# A nanobody against a macro domain: reading the interface

How do you grip a surface made mostly of loops and polar side chains? This site offers tyrosine rings, charged groups and bare glycine backbone, and any polar group we bury gives up its water and needs a new partner. The target is a macro domain-containing protein from Thomasclavelia spiroformis, and our binder is a nanobody.

The target sequence: MGFKIINGDITEIESDAIVNAANSYLRQGGGVCGAIFNKAGAKELQNECDQKGYCKPGEAIITKGYNLKAKYIIHAVGSDLS

The starting nanobody: QVQLQESGGGLVQAGGSLRLSCAASGRSVSELFMGWYRQAPGKERELVATINLNGITYYADSVRGRFTIARDNAKNTVYLQMNSLNPEDTAVYYCNAAEFDGPDGERYHYWGQGTQVTVSS

Predicted starting complex, target first:
């Protein structure tokens, strides 16, 4: 696994969260990442992501879900070079 | 399209200080995700510090509390103030800029040529 997966310990988040395949800079990307940002509300989501600053490969951060049905977004950054 | 030029490296005694500068052209540093990386002989390039578009900073654990990244928009320059230097900080230091303005969210990286920092005991 390229990052730690938390199960069972964050029941509120797991039951009402979705996962975004994020980059370390926490900026809106293309594809699925782009779609998540656009549906959530790209401006508001990007503002919260920018306050986190940077996320190391293999780690994750959590934001609000904004206009998504899910309450939270888990932004997970893979361990690869990107 | 973005060009980066580092300066300020040199030889310094342990415990000393240096300030590195990274002058950018082509784009404003306020529109870029700026960072400093370093590479010691025989090692992989590692992240040292970043400053994002909003001015939020991040530091590697090995330099936290000793190094400060700062941005001067008027001079279009990013600095790395390095205090309490030790020989393990010896490396070539590289300025990096990342750009995310493409319609598909493409990431582009620009690198300077590097500046040598040597810390003697």
């Amino acid at each position: 696994m390229g990052f730690k997966i938390i199960n069972g310990d964050i029941t509120e988040i797991e039951s009402d969260a979705i996962v975004n395949a994020a980059n370390s800079y926490l900026r809106q990307g293309g594809g699925v990442c782009g779609a998540i940002f656009n549906k959530a509300g790209a401006k508001e989501l990007q503002n919260e992501c920018d306050q986190k600053g940077y996320c190391k490969p293999g780690e994750a951060i959590i934001t609000k879900g904004y206009n998504l049905k899910a309450k939270y977004i888990i932004h997970a950054v893979g361990s690869d070079l990107s | 399209q973005v060009q980066l030029q580092e300066s300020g490296g040199g030889l310094v005694q342990a415990g000393g200080s240096l300030r590195l500068s990274c002058a950018a052209s082509g784009r404003s540093v306020s529109e870029l995700f700026m960072g400093w990386y370093r590479q010691a002989p025989g090692k992989e390039r590692e992240l040292v510090a970043t400053i994002n578009l909003n001015g939020i900073t991040y530091y590697a654990d090995s330099v936290r509390g000793r190094f400060t990244i700062a941005r001067d928009n008027a001079k279009n320059t990013v600095y790395l103030q390095m205090n309490s230097l030790n020989p393990e900080d010896t490396a070539v230091y590289y300025c990096n800029a990342a750009e995310f303005d493409g319609p598909d969210g493409e990431r582009y990286h620009y690198w300077g040529q590097g500046t040598q920092v040597t810390v003697s005991s």

Numbering runs sequentially along each chain, with no antibody scheme. Every structure here, and every gain or loss in binding, is a computational estimate rather than a measurement. Each candidate is built on, and compared with, the best design so far, the incumbent. Swaps always refer to the binder.

## Around the target's tyrosines and glycines

We begin with F33E+I56T. The binder's Phe33, in CDR1, rests against target Tyr25 and Tyr54, and its Ile56, in CDR2, against target Gly53. What happens to predicted binding is that it drops sharply. No reliable complex emerges. Both swaps make nonpolar contacts more polar, a plausible cost, though we cannot apportion it.

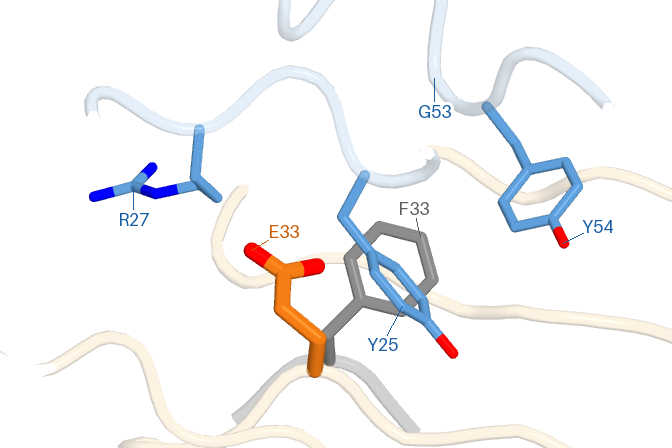
F33E near target Tyr25, Arg27, Gly53 and Tyr54, with the old side chain gray, the new one orange and the target blue. Only one of the repeated predictions is pictured each time, with dashes for its possible hydrogen bonds; the text counts only contacts that most of the models share.

Now T50S+D104S. The binder's Thr50, in CDR2, contacts target Tyr54, while its Asp104, in CDR3, makes a backbone-to-backbone hydrogen bond with target Gly30. In this variant, the modelled interaction is strengthened. Each serine only grazes its partner, but a salt bridge appears between binder Asp61 and target Lys56. A small shift in pose may outweigh the thinner local contacts. This becomes the incumbent, with both swaps carried forward.

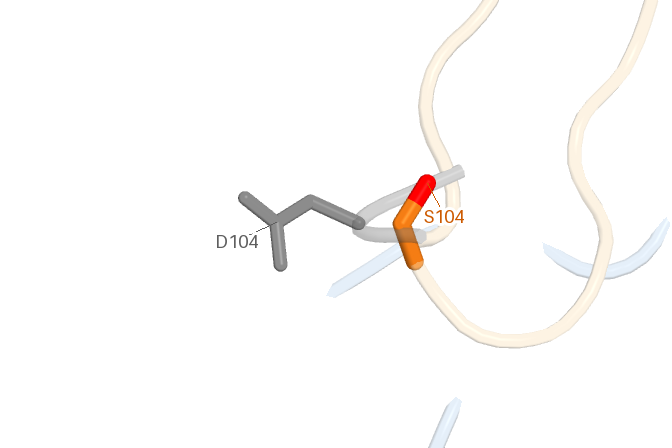
D104S, with no target residue close enough to be drawn.

Take Y58A+G102V. The binder's Tyr58, in CDR2, lies against target Tyr54, and its Gly102, in CDR3, brushes target Gln28. The predicted consequence is greatly weakened binding. The model cannot place the nanobody reliably. Losing a ring could be responsible, as could stiffening a glycine position.

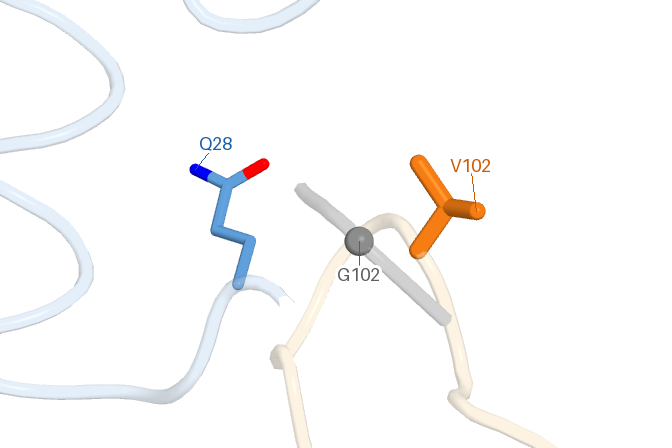
G102V beside target Gln28, with the variant laid onto the earlier pose.

Next comes N54H+G105T. The binder's Asn54, in CDR2, skims target Asp50 and Gln51, and its Gly105, in CDR3, skims target Gln28, Gly29 and Gly30. This pair is worth a look, because it is predicted to impair binding. Yet the histidine leans on Asp50 and hydrogen-bonds to it, and the threonine settles against Gly30. The added contacts don't explain the loss; loop strain or desolvation might.

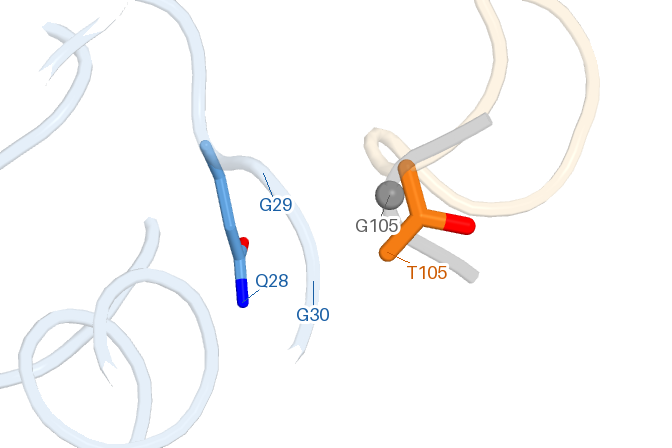
G105T beside target Gln28, Gly29 and Gly30.

In F100W+G102D, we change the binder's Phe100, a CDR3 ring lying against target Tyr25 and Arg27, along with Gly102, near target Gln28. The binder is now expected to bind far less readily. Its position becomes uncertain. Tryptophan may be too large, or the loop may need its glycine.

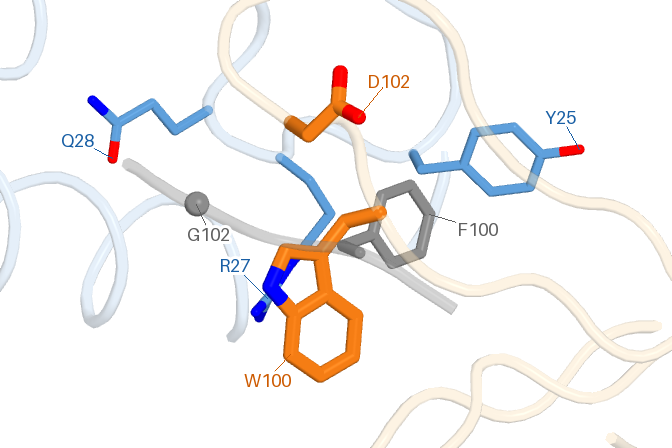
F100W+G102D near target Tyr25, Arg27 and Gln28, overlaid on the earlier pose.

## CDR2, from target Asp50 to Tyr54

Consider N52S+N54D. The binder's Asn52 hydrogen-bonds to the backbone of target Asp50, and its Asn54 lightly touches Asp50 and Gln51. If we introduce both swaps, the prediction is much looser binding. There is no dependable complex to inspect. Serine may be too short for that hydrogen bond, and the new aspartate may repel Asp50.

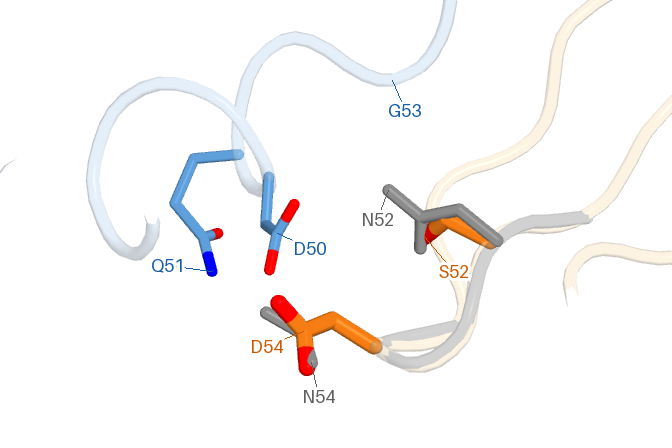
N52S+N54D near target Asp50, Gln51 and Gly53, overlaid on the earlier pose.

Here is Y58A alone, removing the binder ring that meets target Tyr54. What happens to computed binding is that it falls steeply. The nanobody finds no convincing seat. So this swap does great damage without G102V, presumably because a methyl group cannot replace a ring.

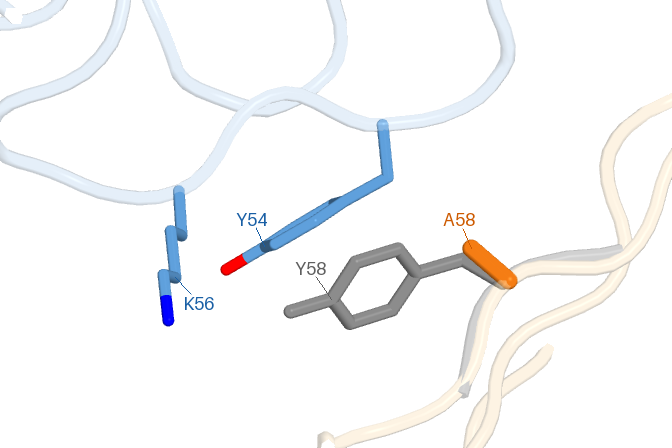
Y58A beside target Tyr54 and Lys56, overlaid on the earlier pose.

Y58F keeps that ring beside target Tyr54 and removes only its hydroxyl. In this variant, the predicted interaction is severely weakened. Again the placement is unreliable, so a ring alone seems insufficient. The hydroxyl may have a polar role, but the contacts don't reveal one.

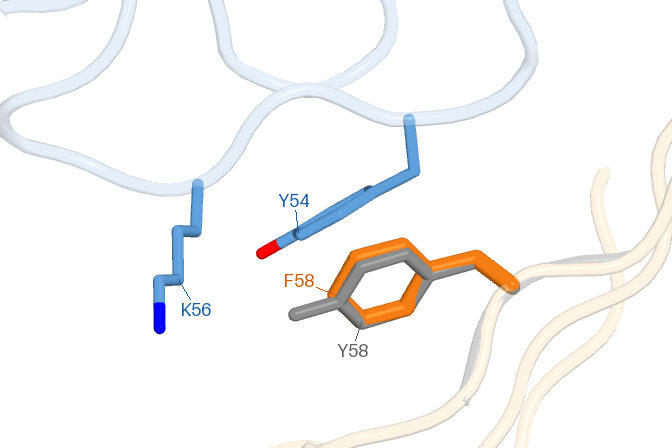
Y58F beside target Tyr54 and Lys56, overlaid on the earlier pose.

## CDR3 along target Tyr25, with its CDR2 neighbors

We turn to A98G+P103V in CDR3. The binder's Ala98 just reaches target Tyr25, and its Pro103 just reaches target Gln28. The modelled consequence is much weaker binding. No trustworthy arrangement is found. Both swaps free the backbone, which may make the loop costlier to order.

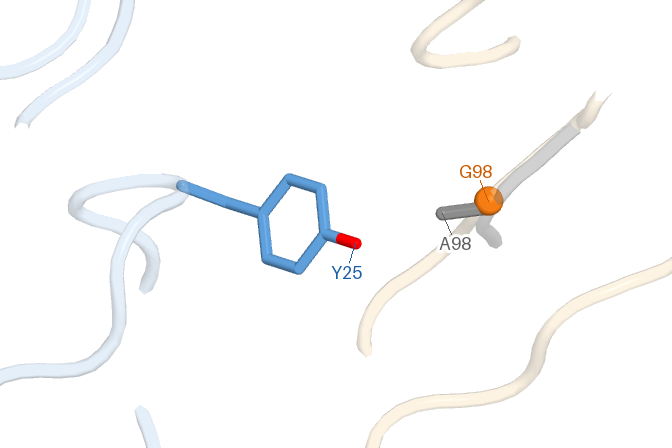
A98G beside target Tyr25, overlaid on the earlier pose.

F100W+G102R revisits the binder's Phe100, against target Tyr25 and Arg27, and Gly102, by target Gln28. It deserves a look, because it badly impairs predicted binding. The complex is again ill-defined. With either charge at 102 faring poorly, we might suspect the shared tryptophan or the missing glycine, but neither is isolated.

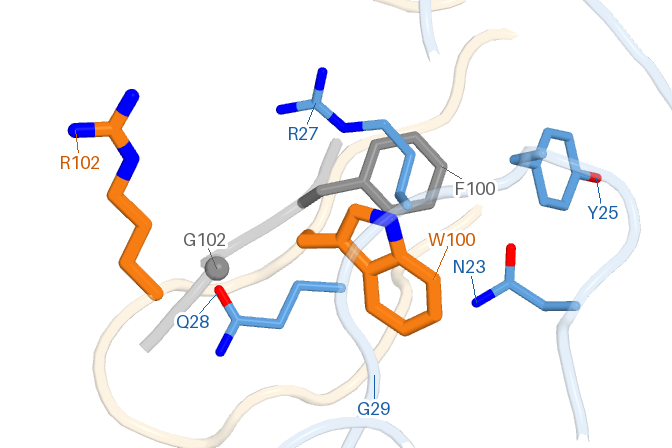
F100W+G102R near target Asn23, Tyr25, Arg27, Gln28 and Gly29, overlaid on the earlier pose.

Now I56G+R107W. In the incumbent, binder Ile56 covers target Gln51 and Gly53, and binder Arg107, in CDR3, lies along target Tyr25. The binder is now predicted to engage far less readily. We get no credible complex. Glycine strips away nonpolar surface, and a rigid indole may not fit where flexible arginine does.

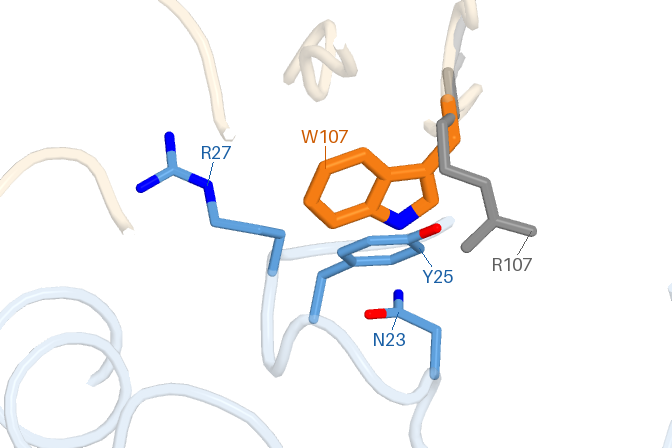
R107W near target Asn23, Tyr25 and Arg27, overlaid on the earlier pose.

I56F+F100N adds a ring at binder Ile56, over target Gln51 and Gly53, and removes the binder ring that meets target Tyr25 and Arg27. If we introduce these, we expect far looser binding. The model settles on no clear placement. The phenylalanine may crowd its site, while asparagine offers little surface to Tyr25.

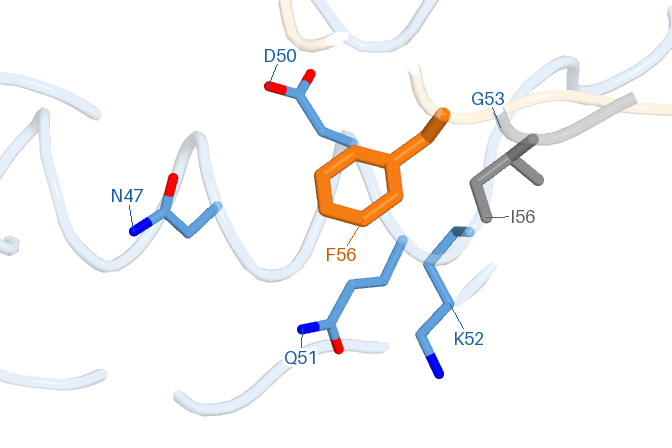
I56F near target Asn47, Asp50, Gln51, Lys52 and Gly53.

## The loop tips and the edges of the site

N54P changes only the binder's Asn54, with its glancing contact to target Asp50 and Gln51. What happens to predicted binding is that it rises greatly. Proline now sits snugly against Asp50. Its ring restricts the backbone and may pre-shape the CDR2 turn, something neither histidine nor aspartate offers. This is our new incumbent.

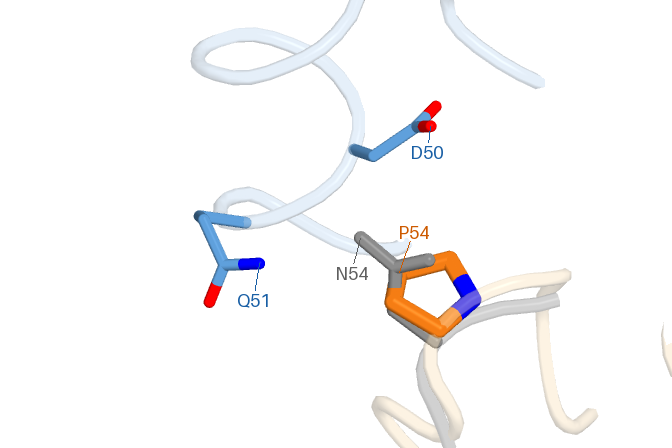
N54P beside target Asp50 and Gln51.

Next is G105F+R107E. The binder's Gly105 hovers by target Gln28, Gly29 and Gly30, and its Arg107 rests on target Tyr25. In this variant, the computed interaction is weakened. Phe105 reaches target Ala22, Asn23, Gly29 and Cys33, while Glu107 stays on Tyr25 and hydrogen-bonds to target Ser24's backbone.

Elsewhere, binder Ala98 closes on Tyr25, but binder Phe33 trades target Tyr54 for Arg27, binder Phe100 trades Tyr25 for Asn23, and binder Gly102 loses a backbone hydrogen bond to Gln28. The new contacts seem to come at the expense of better ones.

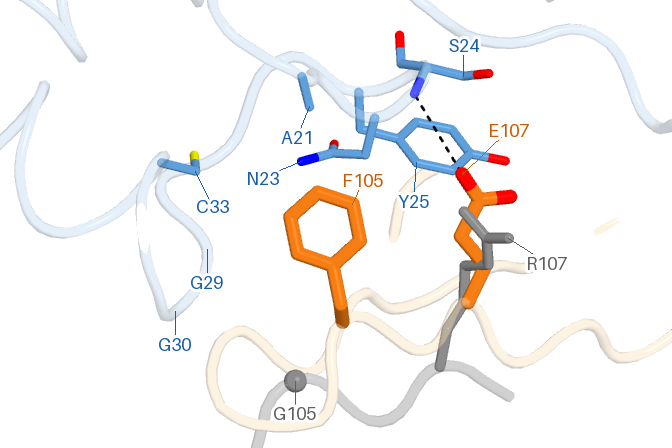
G105F+R107E near target Ala21, Asn23, Ser24, Tyr25, Gly29, Gly30 and Cys33, with the old binder laid onto the new pose.

Take F33L+G105F. The binder's Phe33 spans target Tyr25 and Tyr54, and its Gly105 borders the target's glycine loop. The predicted consequence is drastically weakened binding. No firm pose results. G105F still allowed one alongside R107E, so suspicion falls on losing the Phe33 ring, though the backgrounds differ.

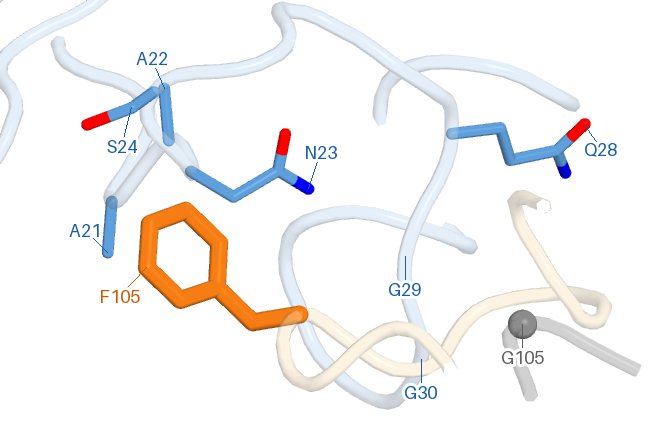
G105F near target Ala21, Ala22, Asn23, Ser24, Gln28, Gly29 and Gly30, overlaid on the earlier pose.

L53I moves a side-chain branch at the binder's Leu53, a CDR2 residue that grazes target Arg27. It is worth a look, because it sharply impairs modelled binding. Isoleucine grazes Arg27 too, and binder Gly102 loses its hydrogen bond to target Gln28. That hardly explains so large a drop; branching next to the backbone may disturb the turn.

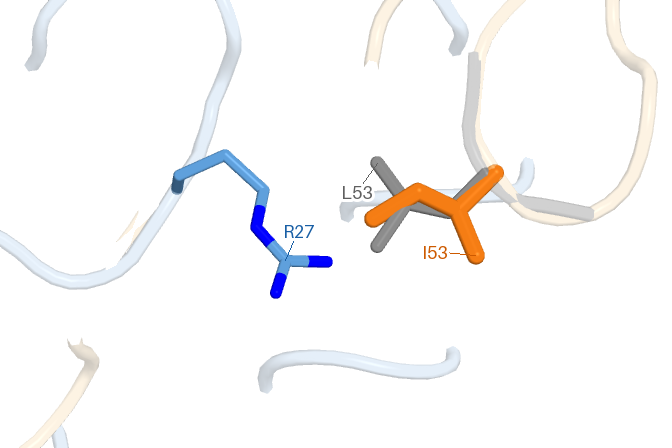
L53I beside target Arg27.

Now S50T+A98V. The binder's Ser50 lightly touches target Tyr54, and its Ala98 lightly touches target Tyr25. The binder is now predicted to bind more readily. The restored threonine still only brushes Tyr54, while valine fits against Tyr25, a likely source of the gain, though untested alone. Binder Gly102 loses its bond to target Gln28 here too, so that bond appears dispensable. Both swaps are kept.

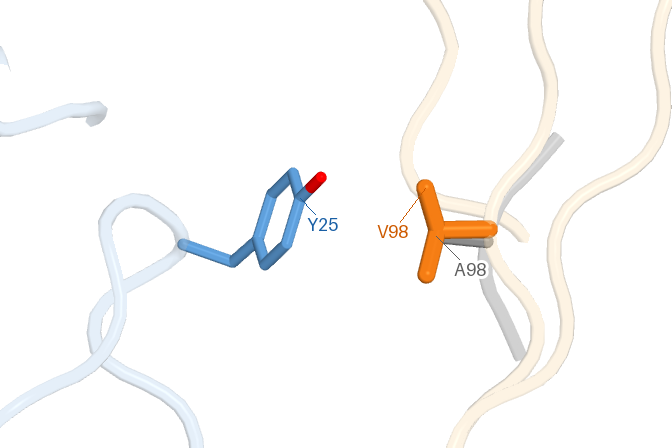
A98V beside target Tyr25.

## The whole interface

That candidate is the best overall. It differs from the start by N54P+A98V+D104S and is predicted to bind far better, with a confidently modelled interface.

Its sequence: QVQLQESGGGLVQAGGSLRLSCAASGRSVSELFMGWYRQAPGKERELVATINLPGITYYADSVRGRFTIARDNAKNTVYLQMNSLNPEDTAVYYCNAVEFDGPSGERYHYWGQGTQVTVSS

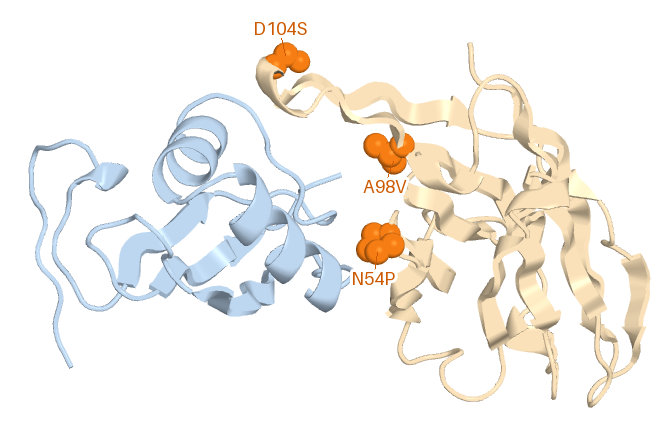
The final complex, target pale blue and binder pale orange, with side chains that differ from the start as orange spheres.

So what does this target want? The predictions favor close cover of its two tyrosines. Target Tyr25 is surrounded by binder Phe33, Val98, Phe100, Arg107 and His109, which also hydrogen-bonds to it. Target Tyr54 meets binder Phe33, framework Leu47 and Tyr58. Keep phenylalanine at binder positions 33 and 100, a compact hydrophobic side chain at 98, and tyrosine, hydroxyl included, at 58.

Around target Asp50, the predictions favor a well-shaped CDR2: Asn52 for the backbone hydrogen bond, leucine at 53, proline at 54, and Ile56 over target Gln51 and Gly53.

They disfavor trimming the binder's Tyr58 or branching its residue 53 nearer the backbone. On the weaker evidence of paired swaps, they also disfavor replacing binder Gly102 or Gly105, loosening CDR3, and putting an acid at binder position 54. Above all, they warn against adding contacts that pull the binder's rings off the target's tyrosines.